# Substitutions in a nanobody against ribose-5-phosphate isomerase

The target was ribose-5-phosphate isomerase from an unclassified member of candidate division Zixibacteria.

Target sequence: MARRQYHVYVIKLDEGFALTRAAKEANPDMNADKECLYVGYSSKTPEARFEEHTAGRRSKKGFPLYSRKVRKWGLCLLPEMYEDYNPIKSRGEAIKLEKKLTRRFRRQGYTVWSN

Starting nanobody, numbered sequentially along the chain: QVQLVESGGGLVQPGGSLRLSCAASGSTGILLGSGWYRQAPGKQRELVAHINLIDDTNYADSVKGRFTISRDNAKNTVYLQMNSLKPEDTAVYYCNEKRLRYSSSGRVSPRPETSWGQGTQVTVSS

All structures and binding effects were computed rather than measured, and they could be mistaken.

## Design 1: H50F/N52I

Both substitutions lay in the binder's CDR2 loop. His50 hydrogen-bonded to target Asp14 and rested against Asp14, Glu15 and Gly16, while binder Asn52 only grazed Asp14. In the presence of H50F/N52I, predicted binding appeared greatly diminished, and the starting sequence remained the baseline.

No reliable binding pose emerged. Phenylalanine cannot reproduce histidine's hydrogen bond, a plausible cause, although N52I may have contributed.

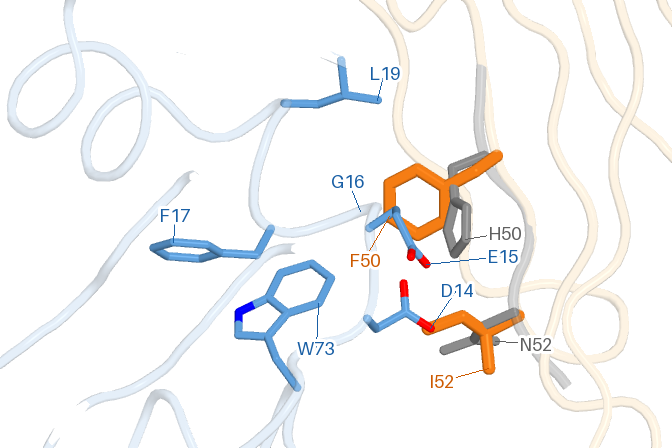
H50F/N52I, with old side chains in gray, new ones in orange and target residues, including Asp14, Glu15 and Gly16, in blue. These views use one predicted model apiece and draw its polar contacts as dashes; the discussion ignores those that don't recur across predictions.

## Design 2: N58D/R111H

Asn58 in CDR2 touched target Leu19. Arg111 in CDR3 formed salt bridges with target Glu35 and Glu80 and lay against Leu78. The binder with N58D/R111H was predicted to be a far weaker hit than the baseline and was set aside.

It could not be placed with confidence. Both substitutions made the binder more negative, which may have suited this acidic site poorly.

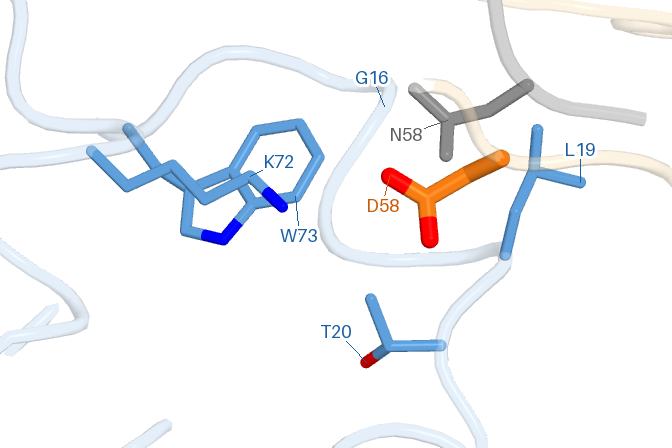
N58D near target Gly16, Leu19 and Trp73.

## Design 3: R111N

Binder Arg111, the partner of target Glu35 and Glu80, was now replaced alone. R111N yielded a much looser predicted binder and was not kept.

The complex had no dependable pose. Short, neutral asparagine cannot form salt bridges, so this baseline probably relied on arginine's reach and charge.

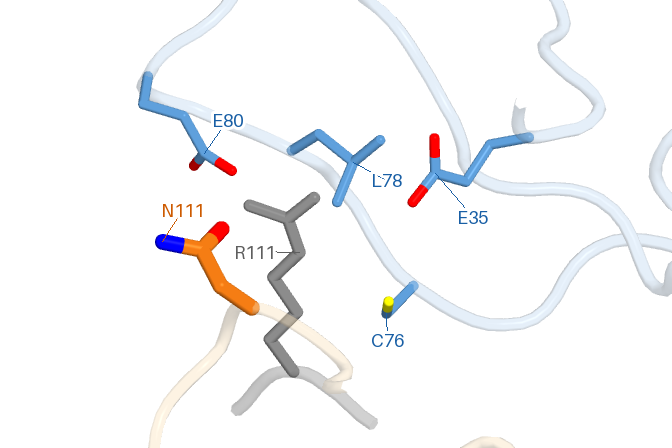
R111N with target Glu35, Leu78 and Glu80.

## Design 4: N58Y

Binder Asn58, which leaned on target Leu19, became tyrosine. With N58Y present, modelled binding appeared greatly enhanced, and this design became the baseline.

Tyr58 kept the contact with Leu19 and also reached target Gly16 and Trp73. Its broad ring probably covered a largely nonpolar patch that asparagine was too small to span.

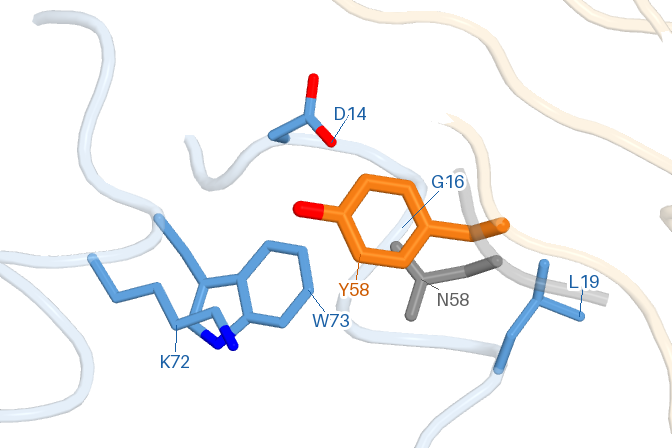
N58Y with target Gly16, Leu19 and Trp73.

## Design 5: Y58F

This substitution removed only the hydroxyl from binder Tyr58, which lay against target Gly16, Leu19 and Trp73. The Y58F binder was a far weaker predicted hit than the baseline, so tyrosine stayed.

No convincing pose was found, suggesting that a ring alone was insufficient. Tyrosine and the original asparagine both have polar ends, which may matter here, but the contacts showed no hydrogen bond to explain the loss.

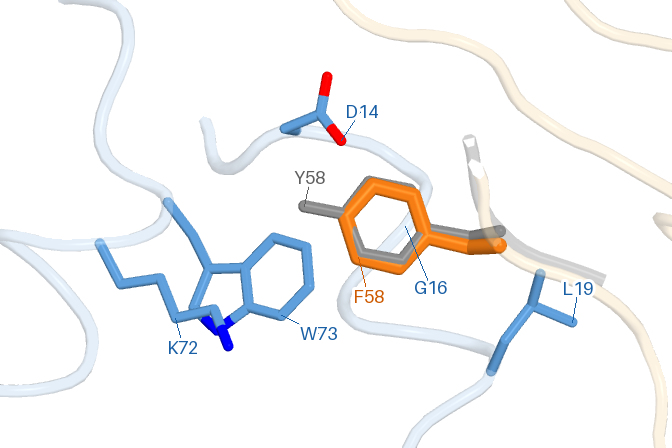
Y58F beside target Gly16, Leu19 and Trp73.

## Design 6: Y59L/V108P

Tyr59 in CDR2 brushed target Leu19, and Val108 in CDR3 had no persistent target contact. Applied together, Y59L/V108P yielded a tighter predicted binder, and both were carried forward.

Leu59 still only brushed Leu19, Pro108 gained no partner, and binder Arg111 lost its salt bridge to target Glu35. The contacts therefore did not explain the gain. Proline may have stiffened CDR3, but neither substitution was tested alone.

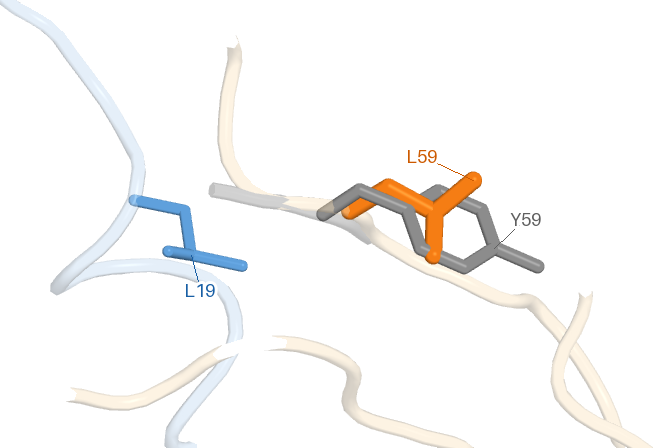
Y59L near target Leu19.

## Design 7: N52Y/Y58R

In the baseline's CDR2, Asn52 skimmed target Asp14, and Tyr58 now rested on target Gly16 and Trp73. In the presence of N52Y/Y58R, computed binding appeared sharply diminished, and the pair was dropped.

The binder's placement was uncertain. Charged arginine may have suited the nonpolar patch poorly, or tyrosine at position 52 may have crowded the surface near Asp14.

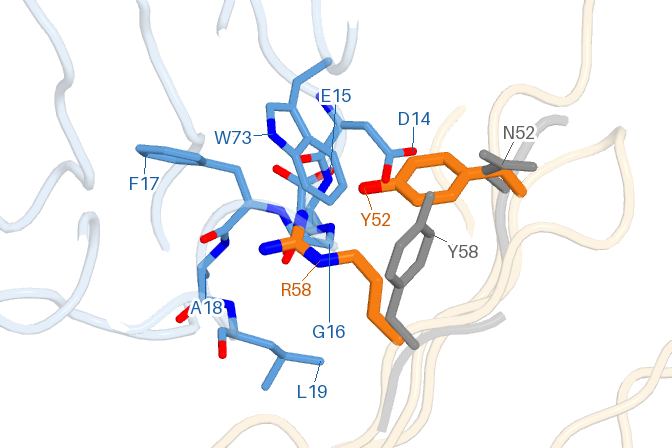
N52Y/Y58R with target Asp14, Gly16, Leu19 and Trp73.

## Design 8: K98H

Lys98 in CDR3 lay against target Glu15. The binder with K98H was predicted to be a much weaker hit than the baseline, and lysine was retained.

His98 made no lasting target contact, and the nanobody adopted a different pose. A rigid, mostly neutral ring may have fitted poorly where flexible lysine had reached toward the glutamate.

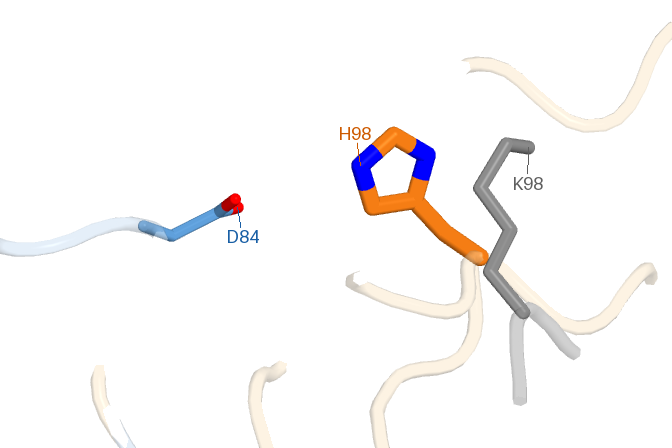
K98H with target Asp84.

## Design 9: P112R

Pro112 in CDR3 nestled against target Lys12, Cys76 and Leu78. P112R, applied to this binder, yielded a far looser predicted complex and was discarded.

Arg112 formed a salt bridge with target Glu83, but the pose shifted. Binder Leu47 lost its packing against target Glu15, as did binder His50 against target Asp14 and Gly16. The new charge pair apparently could not replace the fit of compact proline.

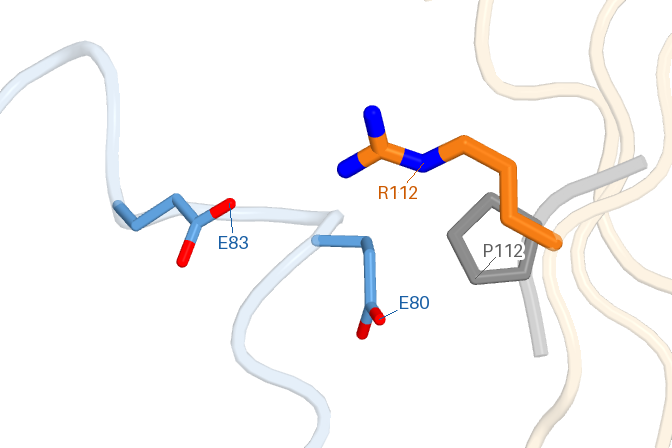
P112R with target Glu80 and Glu83.

## Design 10: S103P

Ser103 in CDR3 had no regular contact with the target. In the presence of S103P, predicted binding appeared enhanced, and the substitution joined the baseline.

Pro103 had no target partner either. Elsewhere, binder Lys98 gained a salt bridge with target Glu35, and binder Leu100 settled against target Cys76. Because proline restricts the backbone, it may have held the loop in a shape that presented these residues better.

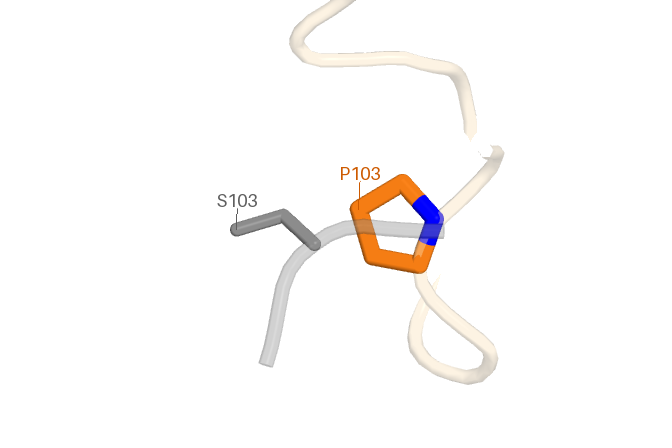
S103P, with no target residue close enough to be drawn.

## Design 11: G29L/P110T

Gly29 in CDR1 made no sustained target contact, and Pro110 in CDR3 grazed target Leu77. The binder with G29L/P110T was a weaker predicted hit, leaving the baseline unchanged.

Leu29 found no partner, and Thr110 grazed target Cys76. Binder Arg107 and Arg111 gained salt bridges, but Lys98 lost its own, and binder Leu32 parted from target Lys12 and Leu75. Replacing glycine or proline can reshape a loop, so either could have been responsible.

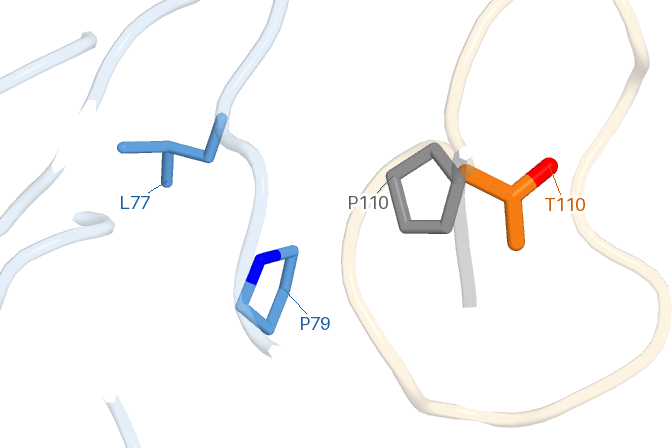
P110T near target Leu77 and Pro79.

## Design 12: L100S

Leu100 in CDR3 rested on target Cys76. L100S yielded a looser binder in the prediction and was not adopted.

Ser100 lost that contact. Binder Leu32 again left target Lys12 and Leu75, and target Glu35 paired with binder Arg111 instead of Lys98. Serine was probably too small and polar to cover the cysteine.

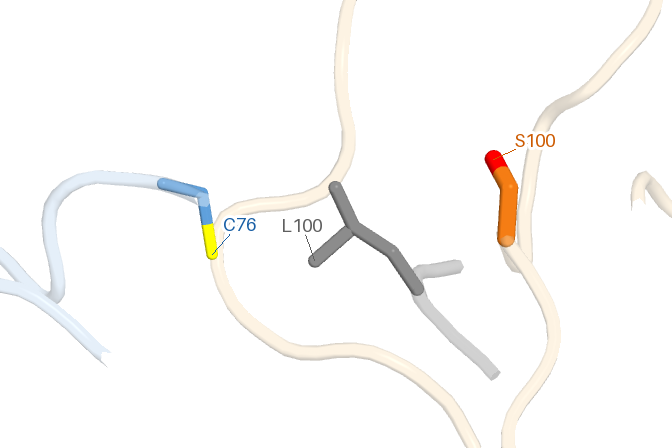
L100S beside target Cys76.

## Design 13: K98T/P110T

Binder Lys98 touched target Glu15 and formed a salt bridge with Glu35, while binder Pro110 skimmed target Leu77. With K98T/P110T present, predicted binding appeared essentially unaffected, and the baseline stood.

Thr98 lightly touched target Lys12 and Glu15, and Thr110 brushed Cys76. Binder Leu32, Leu47 and Leu100 lost packing, but Arg111 engaged target Glu35 and Leu78, and Pro112 reached Cys76. These gains may have offset the losses.

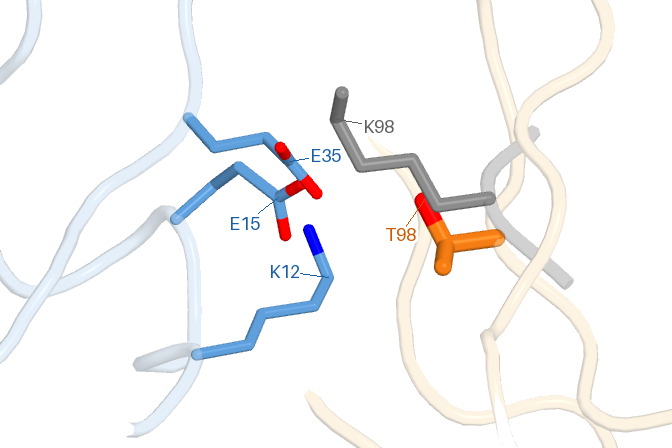
K98T with target Lys12, Glu15 and Glu35.

## Design 14: L59Y/K98T

Binder Leu59, in marginal contact with target Leu19, reverted to tyrosine, and threonine again replaced Lys98, the partner of target Glu15 and Glu35. The L59Y/K98T binder was a weaker computed hit than the baseline and was set aside.

Neither new residue held a target contact, and the pose changed. The contrast with the preceding design could reflect either the return of Tyr59 or the absence of Thr110.

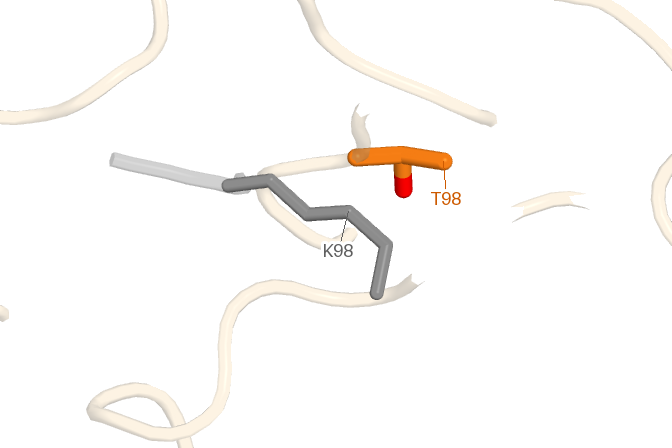
K98T, with no target residue near enough to be shown.

## Design 15: G106T

Gly106 in CDR3 had no stable contact with the target. G106T yielded a binder predicted to be about equivalent to the baseline, and glycine was kept.

Thr106 likewise found no partner, suggesting that this position had room for a small side chain but little use for one.

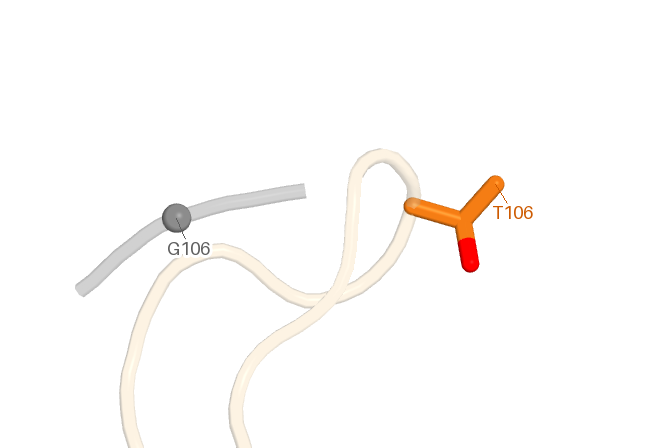
G106T, with no target residue within drawing range.

## Design 16: L53I/L100I

Leu53 in CDR2 grazed target Leu75, and Leu100 in CDR3 lay on target Cys76. In the presence of L53I/L100I, modelled binding appeared largely unaffected, and the baseline was retained.

Ile53 lost its slight contact and binder Pro112 parted from target Lys12, but Ile100 still covered Cys76. Together with L100S, this suggested that nonpolar bulk mattered more at position 100 than exact shape.

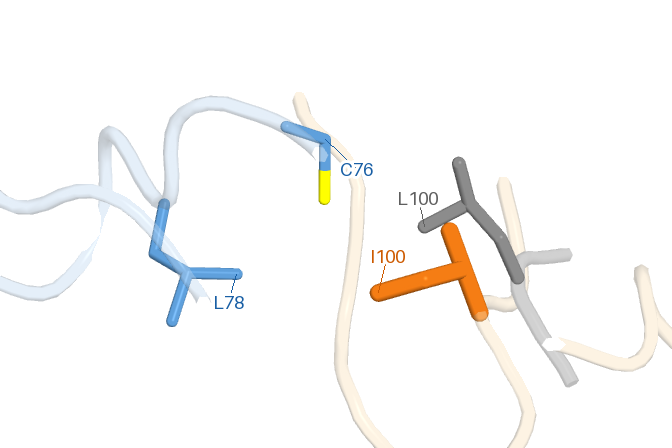
L100I with target Cys76 and Leu78.

## Design 17: K98S

Binder Lys98, which engaged target Glu15 and Glu35, was shortened to serine. The binder with K98S was predicted to be a far weaker hit than the baseline and was not kept.

Ser98 had no persistent target contact, and the nanobody sat in a different pose. Lost reach and charge probably contributed, although K98T/P110T had indicated that lysine was dispensable in some settings.

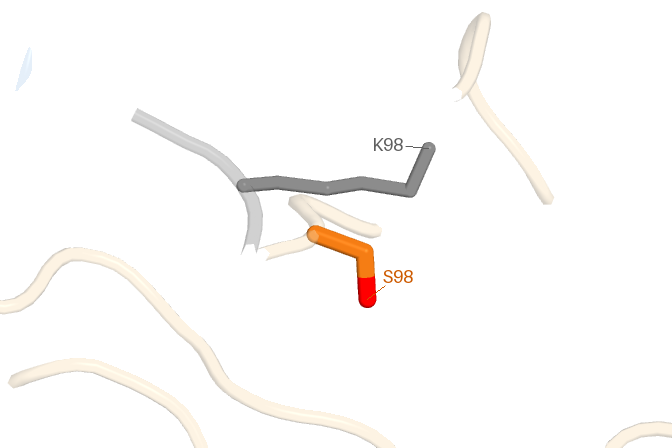
K98S, with no target residue close enough to appear.

## The final design

The best design carried N58Y/Y59L/S103P/V108P. It was predicted to bind far better than the starting nanobody, and its interface was modelled with confidence.

Final sequence: QVQLVESGGGLVQPGGSLRLSCAASGSTGILLGSGWYRQAPGKQRELVAHINLIDDTYLADSVKGRFTISRDNAKNTVYLQMNSLKPEDTAVYYCNEKRLRYPSSGRPSPRPETSWGQGTQVTVSS

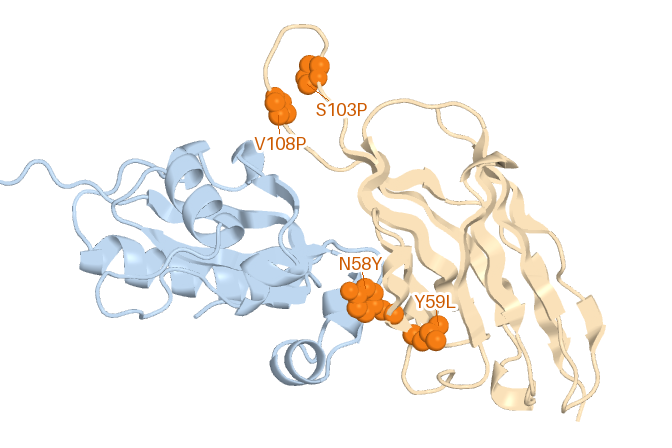
The whole final complex, with the target in pale blue, the binder in pale orange and side chains that differ from the start as orange spheres.

## What this target wants from a binder

In CDR2, the predictions favored tyrosine at position 58, with both ring and hydroxyl, against target Gly16 and Trp73. Binder His50 supplied a hydrogen bond to target Asp14, although it was never varied alone. Other binder contacts went untested: Leu32 with target Lys12 and Leu75, Tyr37 with Ala32, Arg45 with Asp33, and Leu47 with Glu15 and Leu19.

In CDR3, the predictions favored lysine at 98 beside target Glu15 and Glu35, leucine or isoleucine at 100 over Cys76, and proline at 112 against Lys12 and Leu78. Proline at 103 helped without contacting the target, as did the peripheral pair Leu59 and Pro108. Binder Arg111 mattered in the starting design, although it was not among the final contacts.

The predictions argued against phenylalanine at 58, histidine or serine at 98, serine at 100, asparagine at 111 and arginine at 112. A new salt bridge was no assurance of better predicted binding when established packing was lost along the way.